# Mutating a minibinder against a Methylorubrum extorquens BLUF domain protein

Target: MIHQLVYYSHNTVPESGRSMISNMREILSASQRNNGRDGITGFLIFDKTYFIQILEGERSRVTDTYNRIARDSRHSTATIINVRDVPARLFPNWTMGGAMRTPEVQEVYLQHGFGGTLQPNRLKSDQVISLALDLQAFEVSRRQEQKLAS

Starting binder: DEYADEVMKDLLFMFRSATMYALKQRNFDYAKELIAQVKLALKETEEAGDPMADAVKALVEFLEAKLKEAENQ

In silico complex, binder last:
């Protein structure tokens, strides 16, 4: 069984004065470093006000990773949306989800019920997982198109 | 480190794609917001001596040229 934890946190870019790119880079690279070390896979969705992360792996490793994130409250408060055991990983290859809500991907968000400002206290984990799977698929297709265009 | 460099490449591609799409839709206000973020990242990477600064600079130059082209159509 794979432990799956979905949480959101406040995106602190407007408060920090840092670029959105530098903030996303810090979070994503730290996630890749830790995930490779601990056998954790998942997906990260950036929205303007919040980010949402899905962690998959061995229960104690996922729990320890989340507890580290929750203790680091300098910029945001992490809140669990859902925790469950699943028979297999949904994100077995770590994917850098490029899911900033841009006009390019807005239709994907609408299909999953994210038409307006994200309201994390009303998020359902199944909606988040379905959105993340479609955003992962979009990112794979986008990278394949980049290779063909070069 | 190598993770940070690879993540930056993915982020630059994402911002390039999003900006080009905004330009196609003639959403110039949003395109300018995205370009401003890349410019801020350029300043940050240059000040830090980041090995990715040249790639960020190339993206800024590319996107500014595309914005100017789109505004003149």
């Amino acid at each position: 069984m794979i432990h799956q934890l979905v949480y959101y946190s406040h995106n602190t870019v407007p408060e920090s004065g840092r670029s959105m790119i530098s903030n996303m880079r810090e979070i994503l690279s730290a996630s890749q470093r830790n995930n490779g070390r601990d056998g954790i896979t998942g997906f990260l969705i950036f929205d303007k006000t919040y980010f949402i992360q899905i962690l998959e792996g061995e229960r104690s490793r996922v729990t320890d990773t989340y507890n580290r994130i929750a203790r680091d409250s300098r910029h945001s408060t992490a809140t669990i949306i859902n925790v469950r055991d699943v028979p297999a990983r949904l994100f077995p290859n770590w994917t850098m989800g490029g899911a900033m809500r841009t006009p390019e991907v807005q239709e994907v968000y609408l299909q999953h019920g994210f038409g307006g400002t994200l309201q994390p206290n009303r998020l359902k984990s199944d909606q988040v997982i379905s959105l993340a799977l479609d955003l992962q698929a979009f990112e794979v297709s986008r990278r394949q198109e980049q290779k063909l265009a070069s | 480190d190598e993770y940070a460099d690879e993540v930056m490449k993915d982020l630059l591609f994402m911002f390039r794609s999003a900006t080009m799409y905004a330009l196609k839709q003639r959403n110039f206000d949003y395109a300018k917001e995205l370009i401003a973020q890349v410019k801020l990242a350029l300043k940050e990477t240059e000040e830090a001596g980041d090995p990715m600064a040249d790639a960020v600079k190339a993206l800024v130059e590319f996107l500014e040229a595309k914005l100017k082209e789109a505004e003149n159509q």

All structures and binding outcomes described here were computed, and none was measured in an assay.

## Round 1: D10L/L11K/V38A

In the template, the best design so far, binder D10 formed a salt bridge with target R143, L11 lay against target I21, M24 and R25, and V38 met I21. Under D10L/L11K/V38A, predicted affinity fell sharply. The variant could not be placed reliably on the target. Putting a charge into a hydrophobic contact, beside R25, was a plausible cause, although the other mutations may have contributed.

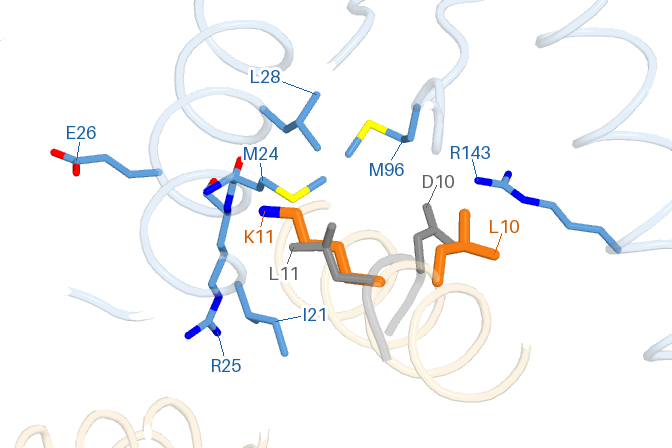
L11K and D10L, laid onto the earlier pose near target I21, M24, R25 and R143, with old side chains gray, new ones orange and target residues blue. These views use one predicted model apiece and draw its polar contacts as dashes; some don't hold up in repeat predictions, and the text doesn't count them.

## Round 2: D1S

Binder D1 paired with target R33. In the prediction, D1S seemed binding-neutral, and the template was kept. Serine made no lasting contact, suggesting that this salt bridge at the chain's end contributed little.

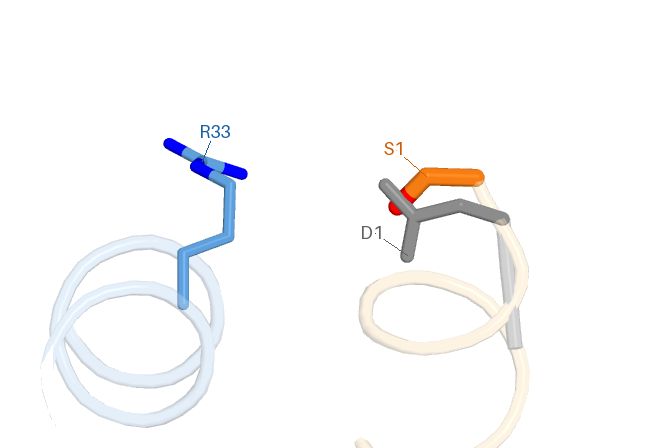
D1S beside target R33.

## Round 3: D5Y/V38S/A41M

Binder D5 paired with target R25, while V38 and A41 rested on target I21. In the D5Y/V38S/A41M variant, the modelled hold on the target was weaker. Y5 and S38 only grazed their partners. M41 reached target I21 and S22, and binder S17 gained a hydrogen bond to target E104, but these apparently did not repay the lost charge pairing and hydrophobic contact.

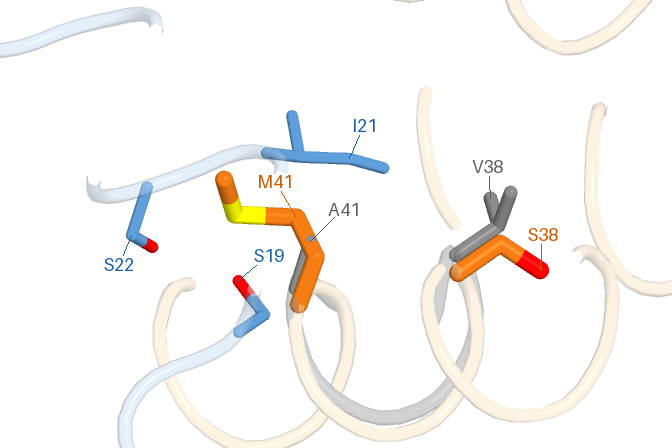
A41M and V38S near target S19, I21 and S22.

## Round 4: F15K

Binder F15 covered target M20, I21 and M100. Under F15K, predicted affinity held steady, leaving the template in place. Lysine still met I21 and M100, although binder Q37 lost its contacts with target M20. Lysine's long hydrocarbon stem probably substituted for part of the ring.

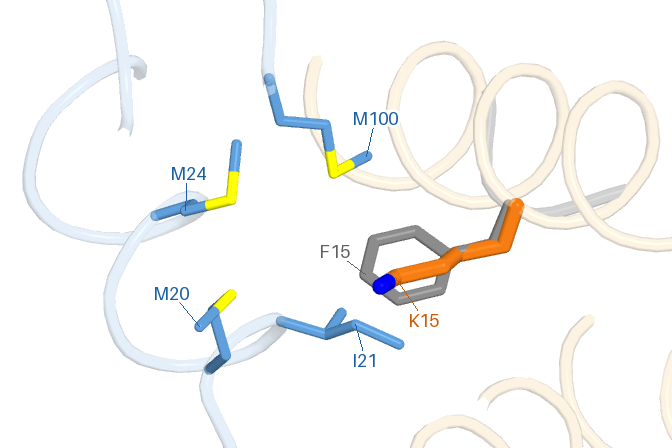
F15K near target M20, I21 and M100.

## Round 5: M14G/L34W/D50S

Binder M14 brushed target M24, G98, A99, M100 and R142, L34 brushed M100, and D50 paired with R25. M14G/L34W/D50S seemed to hurt computed binding. W34 settled against target M100 and T102, but G14 and S50 made no lasting contacts, and binder V38 left target I21. The lost salt bridge or a glycine-loosened helix could have been responsible.

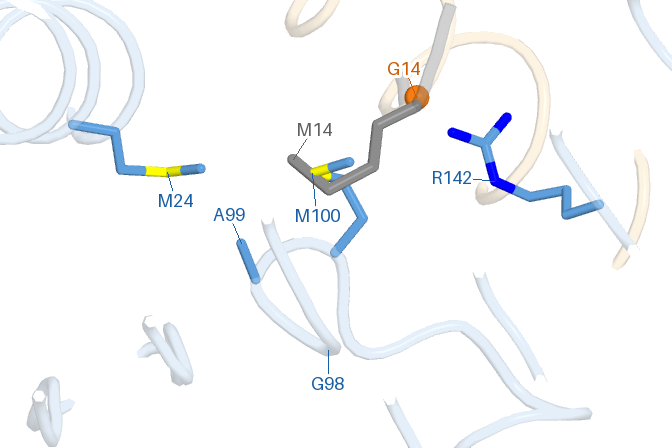
M14G near target M24, G98, M100 and R142.

## Round 6: A4S

Binder A4 hydrogen-bonded to target R25 through its backbone. In the A4S variant, the predicted hold was stronger, and it became the template. Serine kept that bond and added one from its side chain. A small hydroxyl likely suited the position because it could engage the arginine without crowding it.

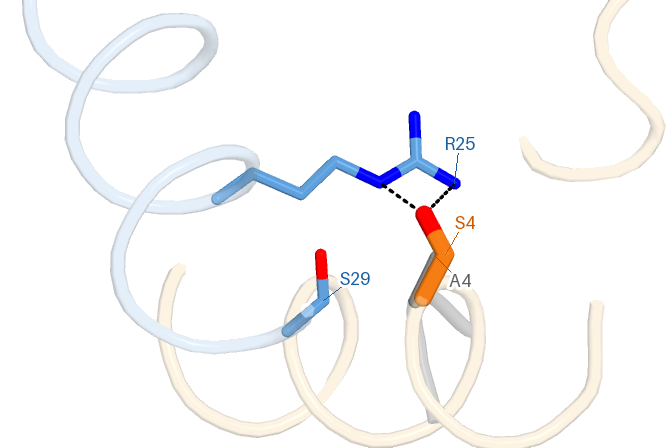
A4S beside target R25 and S29.

## Round 7: D5T/F15I/L40I

Binder D5 paired with target R25, F15 lay against I21 and M100, and L40 against S19. Under D5T/F15I/L40I, predicted affinity went down. Both isoleucines preserved the old contacts, whereas T5 scarcely reached R25. As in round 3, the missing salt bridge was a suspect, though neither round isolated it.

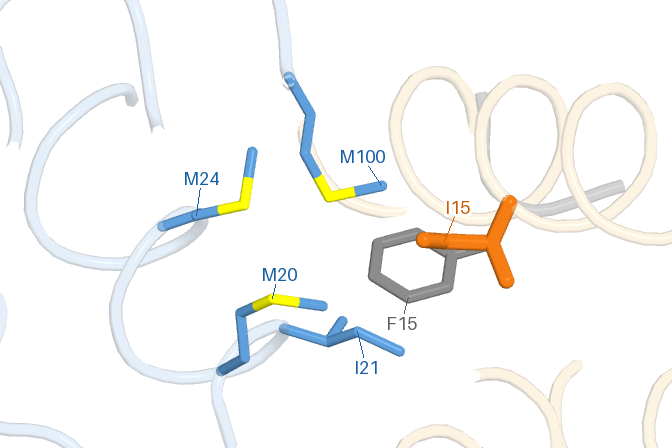
F15I near target I21 and M100.

## Round 8: F13G/F15Y/Y21F

Binder F13 leaned on target R142, R143 and Q146, F15 on I21 and M100, and Y21 on P103 and E104. F13G/F15Y/Y21F seemed to help predicted binding, and all three mutations were carried forward. Y15 and F21 kept their partners, G13 hydrogen-bonded to target Q146 through its backbone, and binder M14 settled against target E139. Removing the ring at 13 may have let the helix sit closer, but no single mutation could be credited.

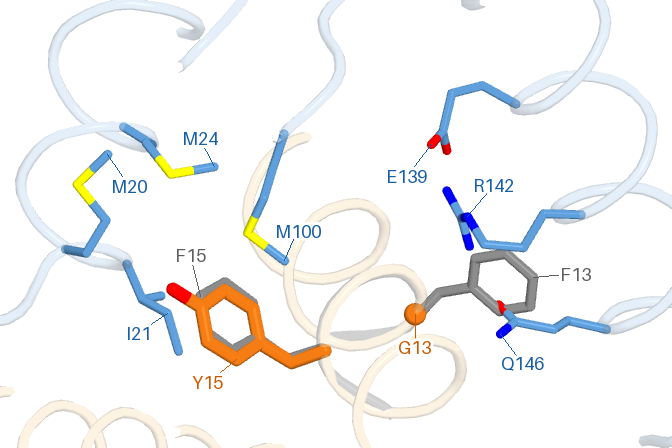
F15Y and F13G near target I21, M100, R142 and Q146.

## Round 9: Y3I/L59E

Binder Y3 rested on target Q32 and R33, while L59 had no lasting target contact. In the Y3I/L59E variant, the computed hold was stronger, making it the template. I3 met target S29 and R33, and E59 stayed out of the interface. The compact isoleucine may have fitted the target helix better, but an indirect effect of E59 was also possible.

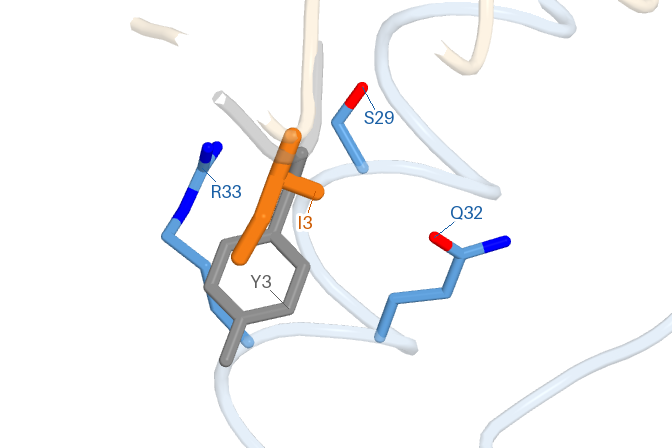
Y3I near target S29, Q32 and R33.

## Round 10: V7A/M14R

Binder V7 contacted target R25 and L28, and M14 contacted E139. Under V7A/M14R, predicted affinity dropped steeply. A7 retained only L28. R14 formed a salt bridge with E139 and hydrogen bonds to target T95 and M96, but sat near the positive R142 and R143. Binder S17, A18 and Y30 lost contacts with the target's T102–E104 loop, suggesting that the new bonds came at the expense of the wider fit.

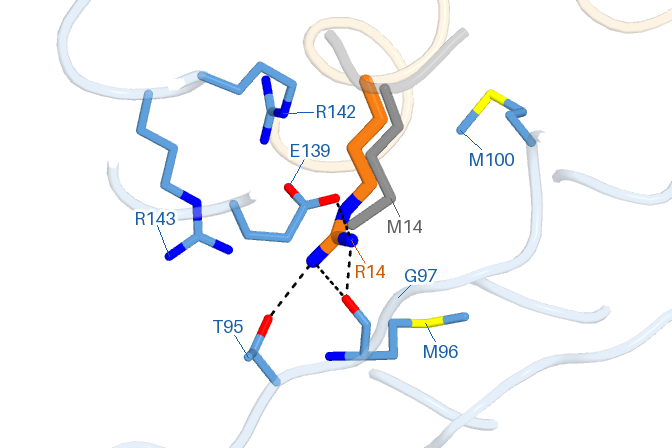
M14R among target T95, M96, E139, R142 and R143.

## Round 11: E44K

Binder E44 hydrogen-bonded to target S22 and to the backbone and side chain of S19. E44K seemed to hurt modelled binding. Lysine merely brushed S22, and the bonds disappeared. This site apparently needed a hydrogen-bond acceptor, which a carboxylate supplies and a charged amine cannot.

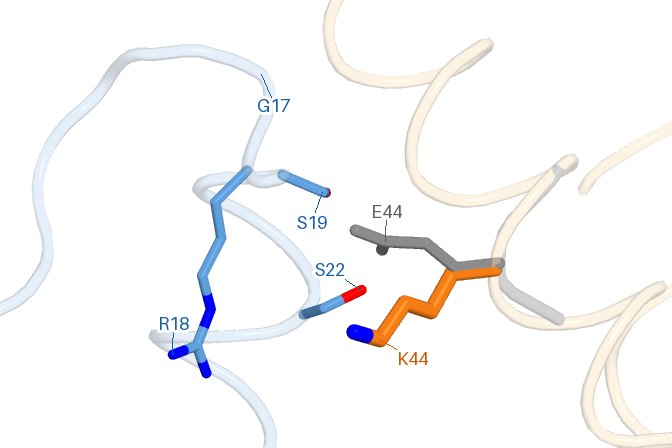
E44K beside target S19 and S22.

## Round 12: F21I/E44D

Binder F21 covered target P103 and E104, and E44 bonded to S19 and S22. In the F21I/E44D variant, the predicted hold was much weaker. D44 preserved the hydrogen bonds, but the new isoleucine only grazed E104. The binder's S17 bond to target E104 and D10 salt bridge to target R142 also vanished. Losing the ring against proline was the likelier cause, though the shorter acid was not tested alone.

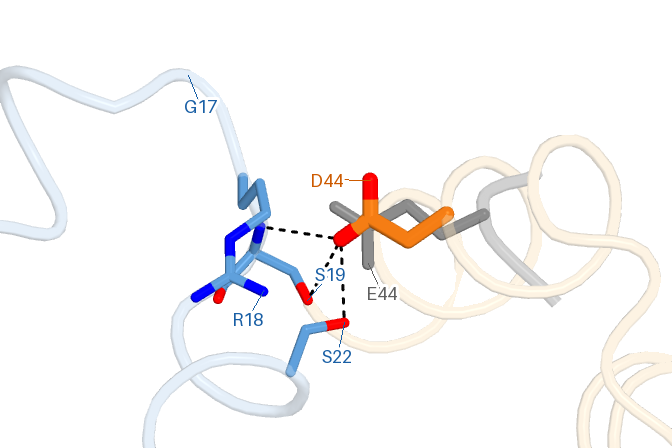
E44D beside target S19 and S22.

## Round 13: M14T/M52Q

Binder M14 lay against target E139, and M52 skimmed R25. Under M14T/M52Q, predicted affinity was essentially unchanged, and the template stayed. T14 met target M100 and hydrogen-bonded to R142, while Q52 remained marginal. Binder D10 lost its salt bridge to R142, so gains and losses may have cancelled.

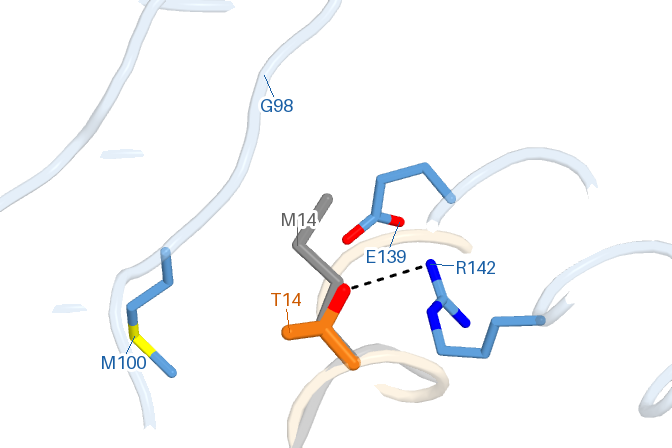
M14T near target M100, E139 and R142.

## Round 14: V7T/M14K

Binder V7 touched target R25 and L28, and M14 touched E139. V7T/M14K seemed binding-neutral in the model and was not adopted. T7, shaped like valine, kept both contacts and hydrogen-bonded to target Q32. K14 paired with E139 and bonded to the backbone of target G98, gains perhaps offset by repulsion from R142. Positive charge at 14 was therefore unlikely to explain round 10 by itself.

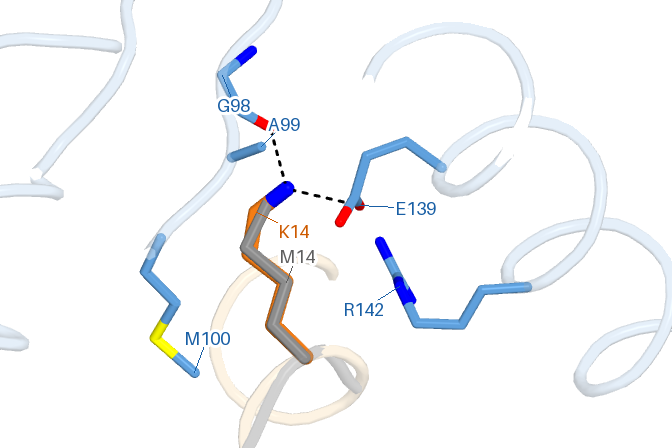
M14K near target G98, E139 and R142.

## Round 15: D1W/G13Y

Binder D1 paired with target R33, and the G13 backbone bonded to Q146. In the D1W/G13Y variant, the computed hold was far weaker. W1 found no stable partner, and Y13 lay against Q146 without the hydrogen bond. The binder's D10 salt bridge to target R142 and M14 contact with E139 were lost. Since round 2 had shown the D1 salt bridge to be dispensable, bulk at 13 was the likelier cause.

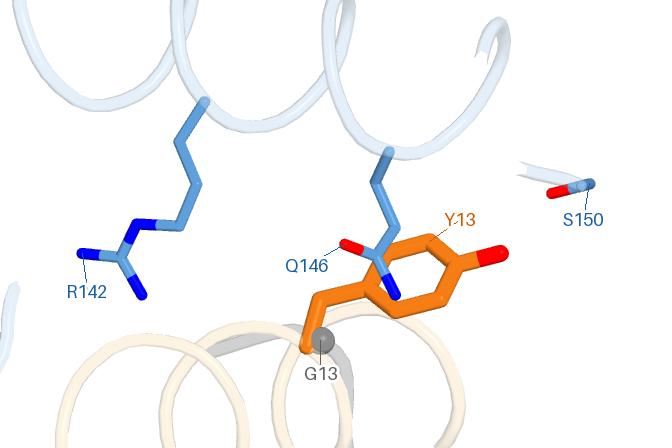
G13Y near target R142 and Q146.

## Round 16: S4W

Binder S4 bonded to target R25 through both backbone and side chain. Under S4W, predicted affinity held about level, and serine was retained. Tryptophan kept the backbone bond and spread across target R25, E26 and S29. This broader contact apparently compensated for the missing hydroxyl.

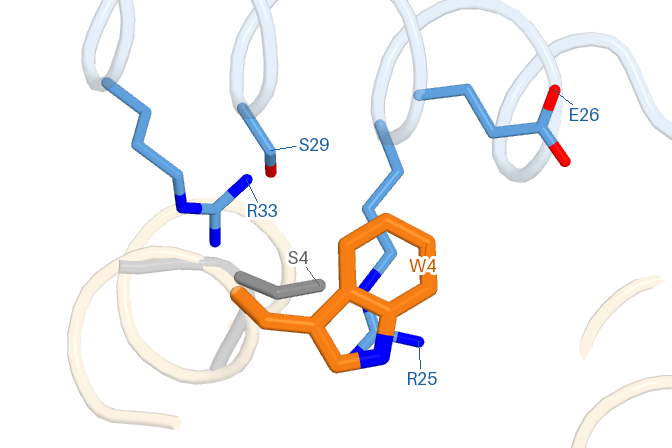
S4W against target R25, E26 and S29.

## Round 17: S17Y/F21K/L40W

Binder S17 bonded to target E104 and touched R142, F21 covered P103 and E104, and L40 met S19. S17Y/F21K/L40W seemed to hurt predicted binding. Y17 bonded to target E145 instead, and W40 extended over target G17, R18 and S19. However, K21 made only glancing contacts, and binder A18 and Y30 left target T102 and P103. As in round 12, a looser grip on this loop offered a plausible explanation.

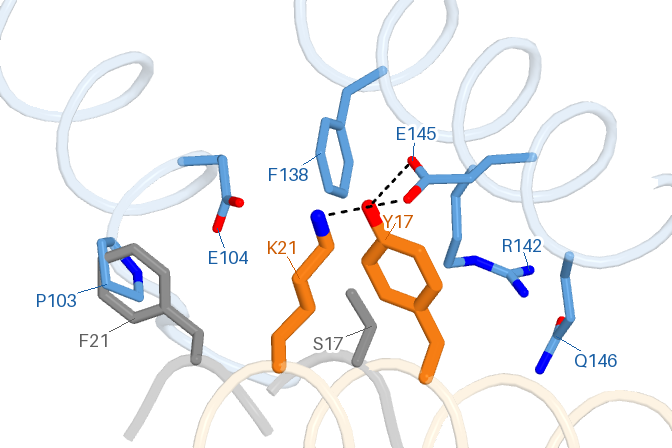
S17Y and F21K near target P103, E104, R142 and E145.

## Round 18: G13F/M14L/F21Y

Binder G13 bonded to target Q146, M14 met E139, and F21 covered P103 and E104. In the G13F/M14L/F21Y variant, the modelled hold was much weaker. Y21 kept its partners, L14 shifted to target M100 and R142, and F13 lay against R142 and Q146. The backbone bond and the D10 salt bridge to target R142 were lost, as in round 15, again suggesting that a ring at 13 obstructed the fit.

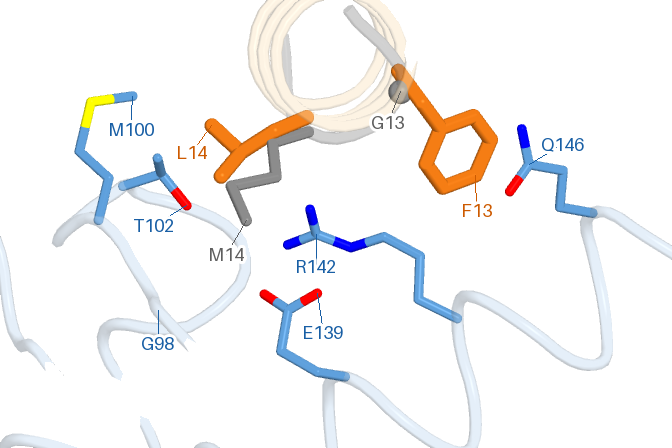
M14L and G13F near target M100, E139, R142 and Q146.

## The resulting design: Y3I/A4S/F13G/F15Y/Y21F/L59E

The best design came from round 9. It had a confidently modelled interface and was predicted to bind far better than the starting binder.

Final binder: DEISDEVMKDLLGMYRSATMFALKQRNFDYAKELIAQVKLALKETEEAGDPMADAVKAEVEFLEAKLKEAENQ

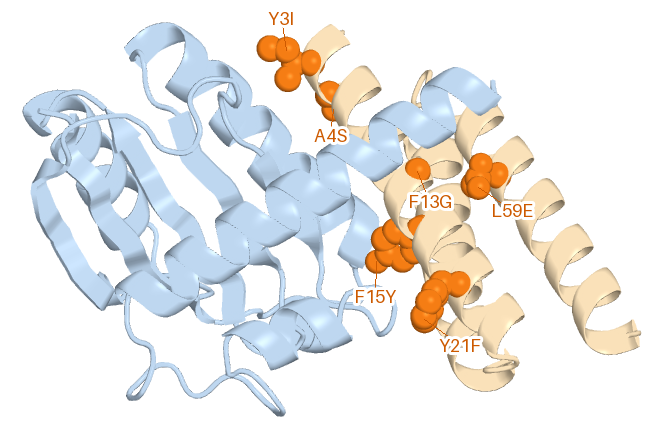
The whole final complex, with the target pale blue, the binder pale orange and side chains that differ from the start as orange spheres.

## What the predictions favored for this target

The predictions favored hydrophobic binder residues at 8, 11, 38 and 41 around target I21, with valine or the similarly shaped threonine at 7 against L28. Target R25 was best served by the binder's acids D5 and D50, plus serine or tryptophan at 4. Binder D10 engaged target R142 and R143, and E44 accepted hydrogen bonds from target S19 and S22. The best designs also had isoleucine at 3, glycine at 13 near target Q146, and an aromatic ring at 21 over target P103. Binder positions 1, 14 and 15 tolerated some variation.

The clearest single change to avoid was lysine at 44. Evidence from combined mutations also argued against charge at 11, rings at 13, loss of the ring at 21, smaller residues at 38 and removal of the acids around target R25. Added contacts did not improve predicted binding when established ones were lost in exchange.